# Editing a helical minibinder against GroES

The target was bacterial GroES, the co-chaperonin that caps the GroEL folding chamber.

Target sequence: MSKTATAPKSKSAKASIRPLGAKVIVQRDEAEDRTESGLYLPEKAKDKPRSGLVTAVGPGRLSEDTGERIAPNVKKGDKVLFTSYAGTEIKLEGVDLLIMDEDDILAVID

Starting binder, 63 residues: SEEDARLEIYLSIIRALERRMAELARNGGSAYQKRLTRKAYDVAKAIAERYLRRRRERERAQQ

Modelled complex:
Amino acid sequence: MSKTATAPKSKSAKASIRPLGAKVIVQRDEAEDRTESGLYLPEKAKDKPRSGLVTAVGPGRLSEDTGERIAPNVKKGDKVLFTSYAGTEIKLEGVDLLIMDEDDILAVID
Amino acid sequence: SEEDARLEIYLSIIRALERRMAELARNGGSAYQKRLTRKAYDVAKAIAERYLRRRRERERAQQ
């Protein structure tokens, strides 16, 4: 008897997020140091640098001046640094991800 | 200290962004690229200033 109620097969219909505009999807590096953050205390937690891996990028910002897409400054596979308050957490297929604007990224690490 | 290490990370980022801003100015980078780089610079500077302020406060408290 399958007590775990097998989740619907997500393999065939991957629940992917396609970021729009200048949005970027980042998977944070492993477990954050959550000991001191508290729930909402901003000052120390918000200034702590975070890193993660870019898993998807949008098509780029549309230039109001030229009507062209401006390619993002990051690409899938880049390791990036950002602040702890950057982006919004989302959960996709049991994986915790961040969606953020590319302008929330401070640096690329090689 | 951990805060001093974090400050050094942000100072490194600031230096890299200053170099990039100079390159964009020199090489004619797009207005968007310049604004994006300037925003990252302003954010990193603001954070570094907060770490410096906290360090000053700790030093005063130690007297």
């Amino acid at each position: 008897m399958s007590k775990t109620a097998t989740a619907p097969k997500s393999k065939s219909a991957k629940a992917s997020i396609r970021p729009l505009g200048a949005k970027v999807i980042v998977q944070r590096d492993e477990a954050e140091d959550r000991t001191e953050s508290g729930l909402y205390l901003p000052e120390k937690a918000k200034d702590k640098p975070r890193s993660g891996l870019v898993t998807a990028v949008g098509p780029g910002r549309l230039s109001e001046d030229t009507g062209e897409r401006i390619a993002p400054n990051v690409k899938k596979g880049d390791k990036v640094l950002f602040t702890s308050y950057a982006g919004t957490e989302i959960k996709l297929e049991g994986v915790d991800l961040l969606i953020m604007d590319e302008d929330d990224i401070l640096a690329v690490i090689d | 200290s951990e805060e001093d290490a974090r400050l050094e990370i942000y100072l490194s980022i600031i230096r890299a962004l200053e170099r990039r801003m100079a390159e964009l100015a020199r090489n004619g980078g797009s207005a968007y690229q310049k604004r994006l780089t300037r925003k990252a610079y302003d954010v990193a500077k603001a954070i570094a200033e907060r770490y410096l302020r906290r360090r000053r406060e700790r030093e005063r408290a130690q007297q």

The site combined an exposed hydrophobic residue, L106, with two charged regions: D47 and K48 beside P49, and E102 and D103 near R61 and I70. The binder laid two helices across it. All structures and binding effects described here were computed by a prediction model, and none was measured at the bench. Each round edited the parent, meaning the best binder up to that point.

## Round 1: I13R

Predicted affinity fell steeply with I13R. The isoleucine, on helix 1, had rested against target L106, and the model could not place the variant reliably. A long, charged side chain was probably a poor partner for that leucine.

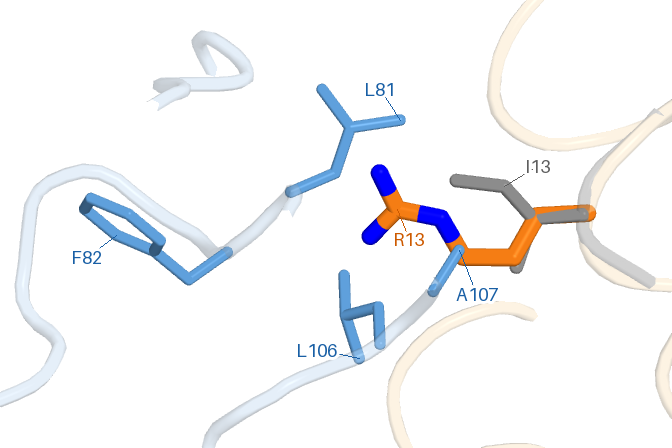
I13R laid onto the parent's pose near target L81, L106 and A107, with the old side chain gray, the new one orange and target residues blue. Each close-up shows one of several predicted models, with close polar atoms joined by dashes; a bond that most other predictions lack is treated as absent in the text.

## Round 2: I47N

I47N was predicted to destabilize the complex severely. On helix 2, binder I47 had leaned against target D47, and with asparagine no dependable binding mode emerged. Although its neighbour was an acid, this position seemed to need nonpolar packing; asparagine also favors helices less.

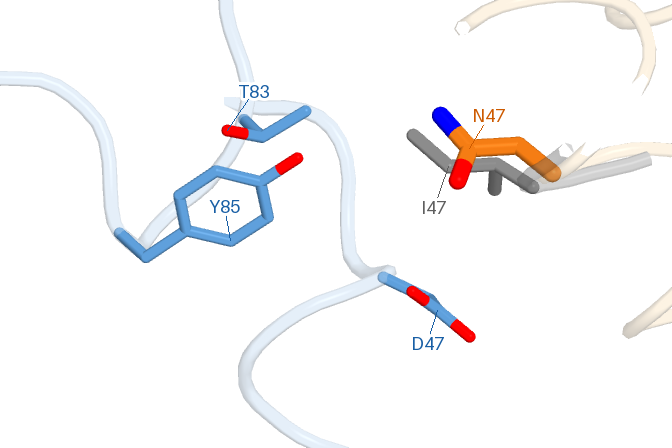
I47N superimposed on the parent's pose, with target D47, T83 and Y85.

## Round 3: Y51T

By the model, Y51T made the design less likely to bind. This helix 2 tyrosine had lain against target D47 and hydrogen bonded to its backbone. The variant's placement was uncertain, but threonine, despite its hydroxyl, was presumably too short for either job.

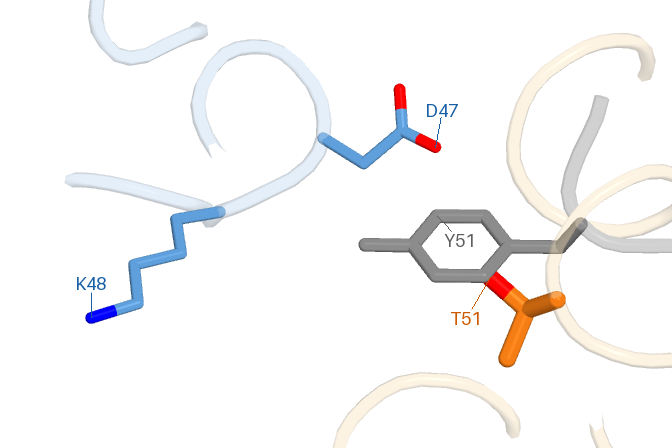
Y51T beside target D47 and K48.

## Round 4: L36E

L36E was predicted to be very harmful. The leucine, on helix 2, had nestled against target E102 and D103. Glutamate would have brought a negative charge up to those two acids, a likely reason why the variant found no convincing position.

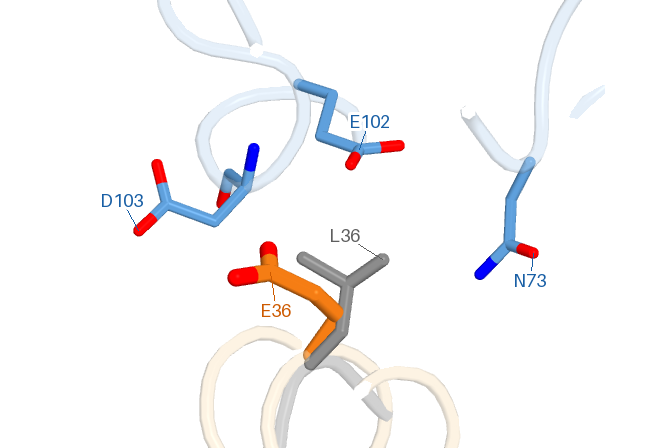
L36E overlaid on the parent's pose, with target N73, E102 and D103.

## Round 5: R50H

With R50H, predicted affinity fell sharply. The arginine had reached from helix 2 to form a salt bridge with target D47. Histidine is shorter and mostly neutral, so it probably could not replace that pairing, and the modelled docking became unreliable.

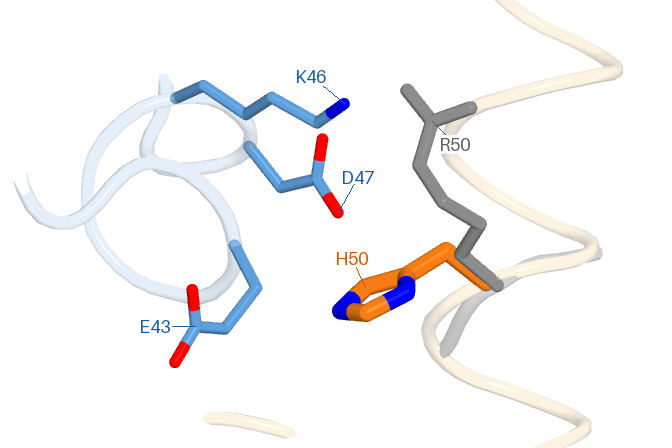
R50H laid onto the parent's pose, with target E43, K46 and D47.

## Round 6: L36Y

L36Y was predicted to destabilize the complex. Leucine's fit against target E102 and D103 gave way to an ill-defined arrangement. The penalty was milder than for glutamate, suggesting that this spot suited a moderately sized aliphatic group and tolerated extra bulk better than negative charge.

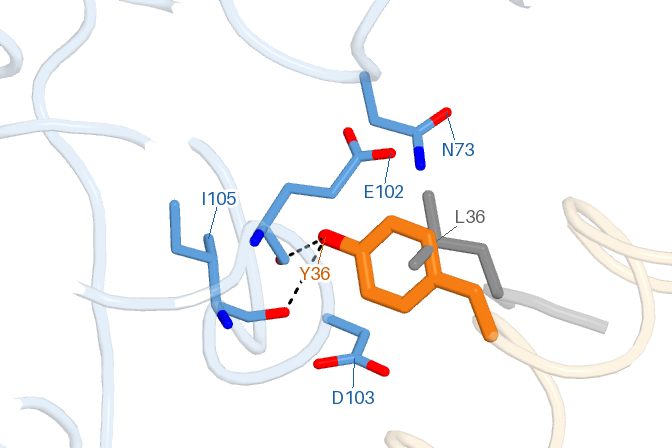
L36Y among target N73, E102, D103 and I105.

## Round 7: R35Y

Predicted affinity rose with R35Y. On helix 2, the arginine had sat close to another positive charge, target R61. Tyrosine instead lay against target D103 and hydrogen bonded to it, plausibly trading a repulsion for a useful contact. Elsewhere, binder E3 met target K44, while binder I13 lost touch with target L106. This variant became the parent.

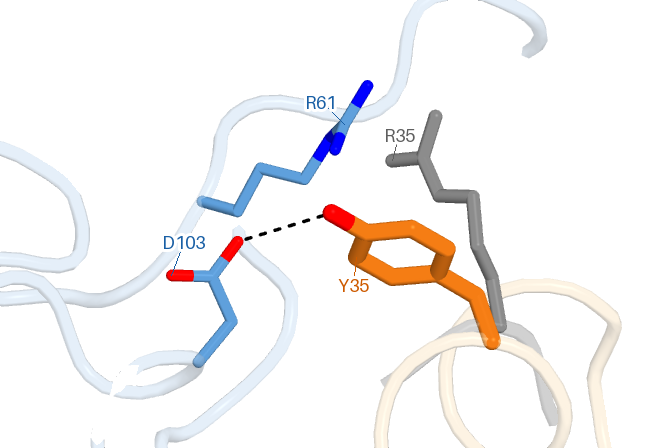
R35Y with target R61 and D103.

## Round 8: L17Q

L17Q was predicted to stabilize the complex. The helix 1 leucine had only grazed target L106, whereas glutamine hydrogen bonded to that residue's backbone. Binder I13 also regained target L106, and binder I9 settled against target P49, so the new bond may have helped seat the whole helix. The parent now carried L17Q/R35Y.

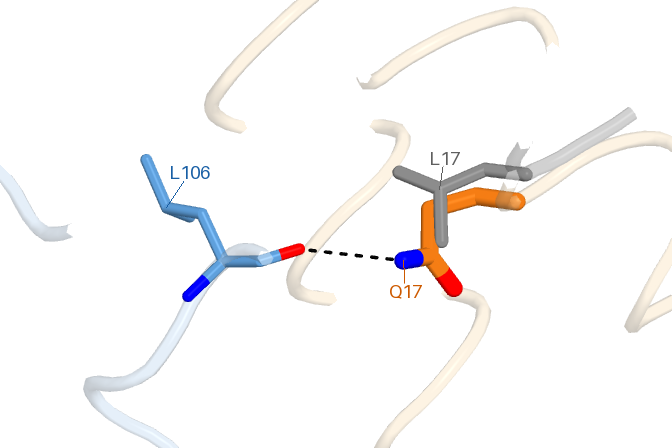
L17Q next to target L106.

## Round 9: Y32F/Y51F/R54H

Y32F/Y51F/R54H left the design far less likely to bind, by the model. All three positions lay on helix 2. Binder Y32 had touched target R61, I70 and E102, hydrogen bonding to the last. Binder Y51 had bonded to the backbone of target D47, and binder R54 had paired with that acid while touching target K44. The variant had no trustworthy placement. Losing two hydroxyls and a charge could explain that, though no single edit could be blamed.

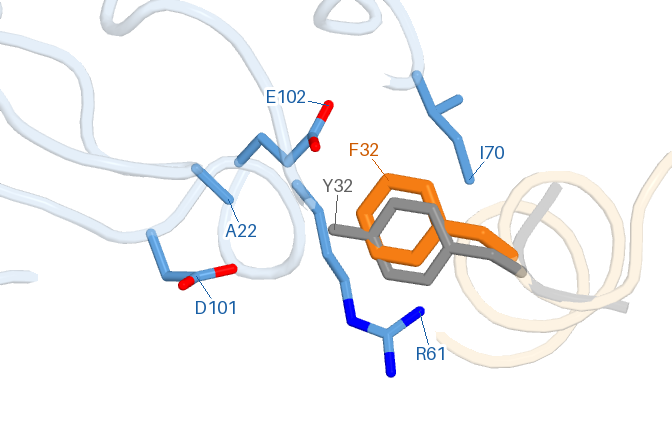
Y32F superimposed on the parent's pose, with target R61, I70 and E102 among its neighbours.

## Round 10: A40G/I47T/R54K

A40G/I47T/R54K was predicted to be highly harmful. In the parent, binder A40 had touched target L106, binder I47 and R54 had both engaged target D47, and R54 had also reached target K44. The model could not settle on a complex for the variant. Glycine and threonine remove nonpolar surface and tend to weaken helices, while lysine keeps the charge with a different geometry, but their effects could not be separated.

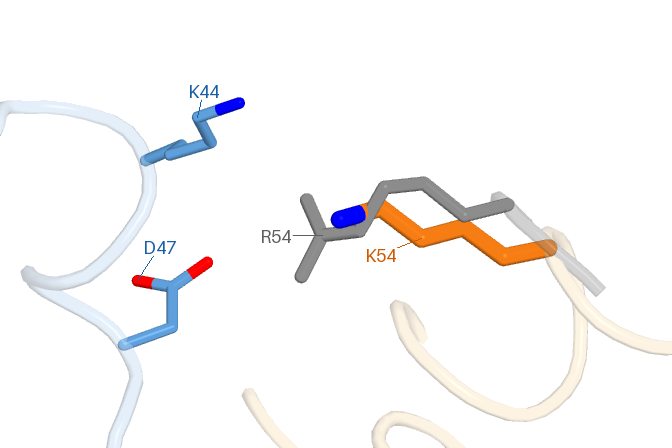
R54K near target K44 and D47.

## Round 11: L24M

L24M was predicted to be harmless, with no clear benefit. Neither leucine nor methionine made lasting contact with the target from this helix 1 position, so the conservative swap apparently had little to act on. The parent was kept.

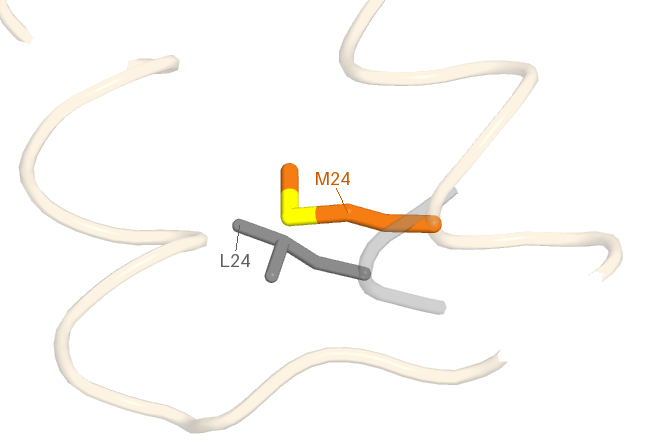
L24M, with no target residue near enough to draw.

## Round 12: A40R

Predicted affinity fell with A40R. Arginine kept alanine's contact with target L106 and added a hydrogen bond to the backbone of target I105. However, binder Q17 lost its bond to the target backbone, and binder I9 left target P49. The larger side chain on helix 2 seemed to gain its contact at the expense of helix 1.

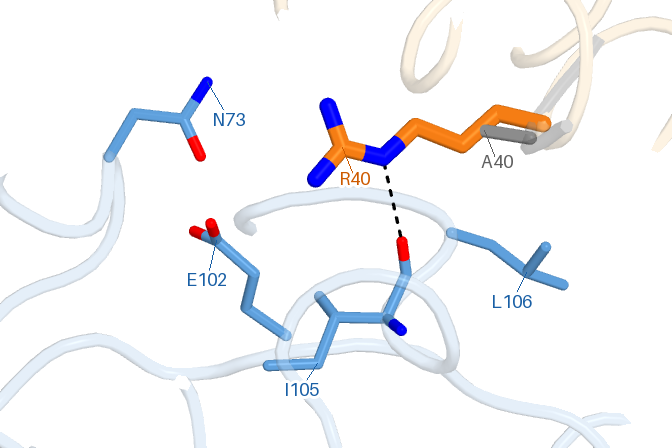
A40R among target N73, E102, I105 and L106.

## Round 13: R54T

R54T left predicted affinity about level. Threonine gave up both the salt bridge to target D47 and the contact with target K44, making no persistent contact in return. That bridge was apparently dispensable, perhaps because binder R50 already paired with the same acid. The edit was not carried forward.

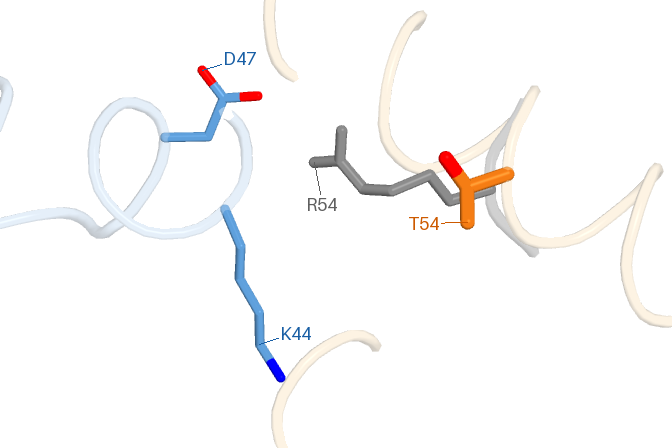
R54T with target K44 and D47.

## Round 14: R50H

R50H, now on the L17Q/R35Y parent, was again predicted to destabilize the complex badly. It removed an arginine bridged to target D47 and left the docking uncertain. Comparison with R54T suggested that two salt bridges to one acid could differ greatly in value, with binder R50 supplying the important one.

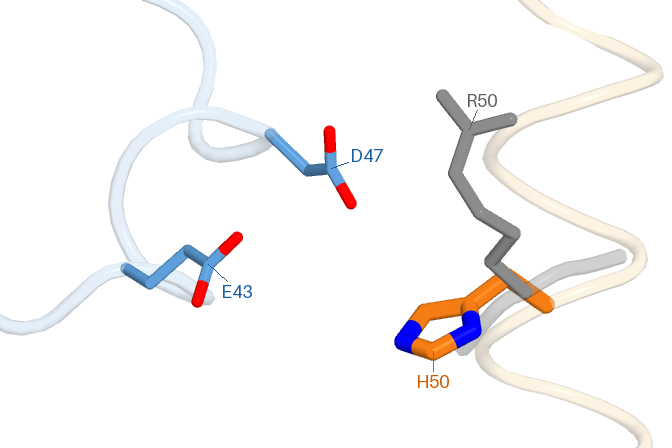
R50H beside target E43 and D47.

## Round 15: R6K/Y32H/I47M

Predicted affinity fell a long way with R6K/Y32H/I47M. On helix 1, binder R6 had lain against target K48 and P49, despite sharing the lysine's charge. Binder Y32 had spanned target R61, I70 and E102, and binder I47 had abutted target D47. The edits kept the like charge while shrinking a ring and reshaping a nonpolar contact. Without a credible structure, it remained unclear which mattered most.

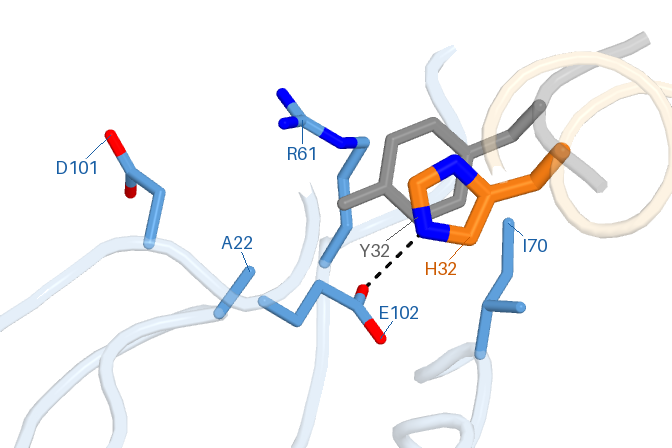
Y32H near target A22, R61, I70, D101 and E102.

## Round 16: R6D/Q33N/T37S

R6D/Q33N/T37S was predicted to be helpful. Aspartate at binder position 6 kept the contact with target P49 and removed the positive charge beside target K48. On helix 2, N33 hydrogen bonded to target N73, where glutamine had made no lasting contact; position 37 had no regular partner before or after. Binder R20 also gained a hydrogen bond to target N73, while binder Y32 lost its packing against target E102 and binder K39 lost a salt bridge to target D104.

Charge relief and the new hydrogen bonds were both plausible causes, but neither was tested alone. All three edits passed into the parent.

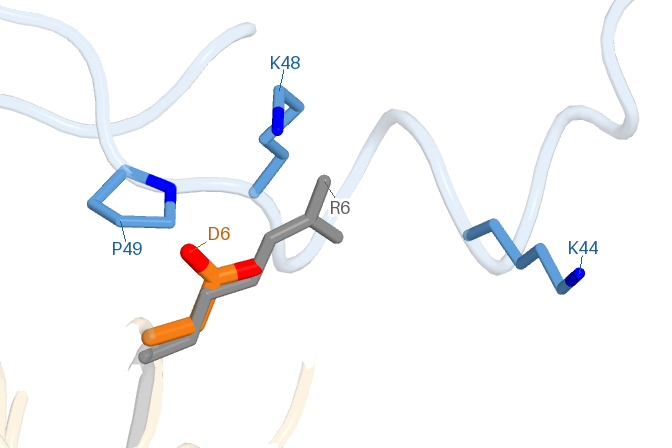
R6D with target K44, K48 and P49.

## Round 17: Y10F

By the model, Y10F made binding much less likely. The helix 1 tyrosine had rested on target P49 and hydrogen bonded to the backbone of target D47. Phenylalanine kept the ring, yet the binder could no longer be placed with confidence. Since only the hydroxyl had gone, its bond was probably a key anchor.

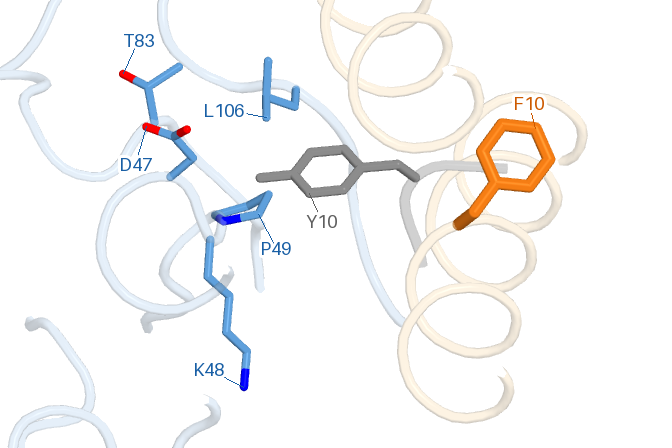
Y10F among target D47, K48, P49, T83 and L106.

## Round 18: S30K

S30K was predicted to be strongly harmful. The serine, in the binder's loop, had only brushed target I70, and lysine found no stable partner. Binder K39 recovered its salt bridge to target D104, but binder I9, R20 and Y32 lost their contacts with target L81, N73 and R61, respectively. These scattered changes suggested a shift in how the binder sat, though the contacts at position 30 did not explain why.

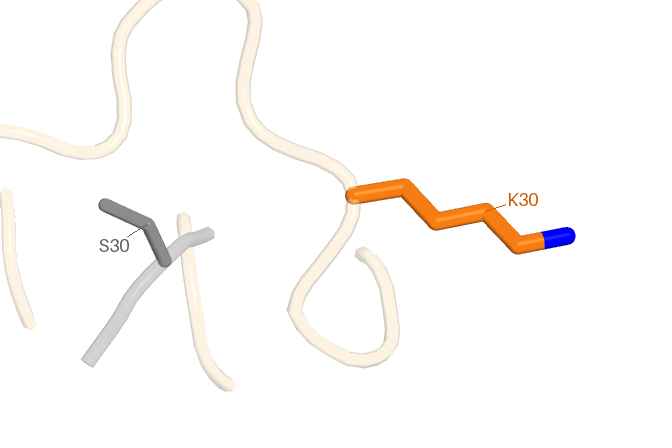
S30K with the parent laid onto the new pose and no target residue close enough to draw.

## R6D/L17Q/Q33N/R35Y/T37S and what the site favored

The best design came from round 16 and carried R6D/L17Q/Q33N/R35Y/T37S. By the model, it was far more likely to bind than the starting design, and its interface was predicted with confidence.

Final sequence: SEEDADLEIYLSIIRAQERRMAELARNGGSAYNKYLSRKAYDVAKAIAERYLRRRRERERAQQ

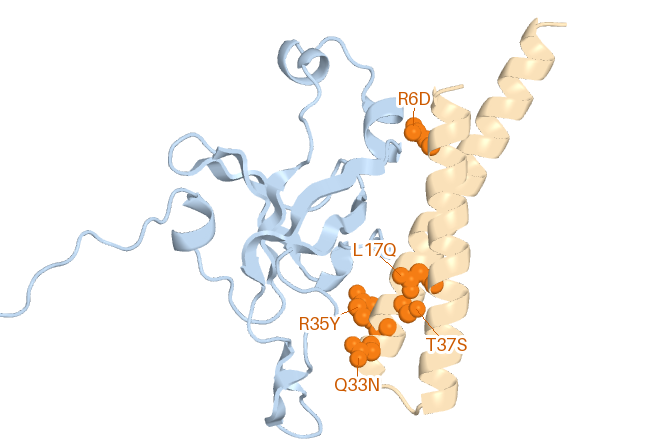
The whole final complex, with GroES pale blue, the binder pale orange and side chains that differ from the start as orange spheres.

Around target D47 and P49, the predictions favored a binder with tyrosines at 10 and 51 bonded to the target backbone, nonpolar isoleucine at 47 and arginine at 50. Binder R54 was replaceable by threonine. Near target K48, the best design offered the acids E2, which formed a salt bridge to it, and D6, which was only tested alongside other edits.

At target L106, the favored binder surface was nonpolar, made of I13, V43 and a small A40, with Q17 bonding to the target backbone. Near target E102 and D103, the model preferred leucine at binder position 36 and tyrosine at 35, accompanied by polar contacts from binder Y32 and K39. Binder R20 and N33 extended the interface to target N73.

The predictions argued against placing like charges near target R61 or the E102 and D103 pair, putting polar groups at binder positions 13 or 47, enlarging 36 or 40, and introducing lysine at 30. They also favored keeping the hydroxyl of binder Y10 and the reach and charge of binder R50, since removing either carried a large predicted cost.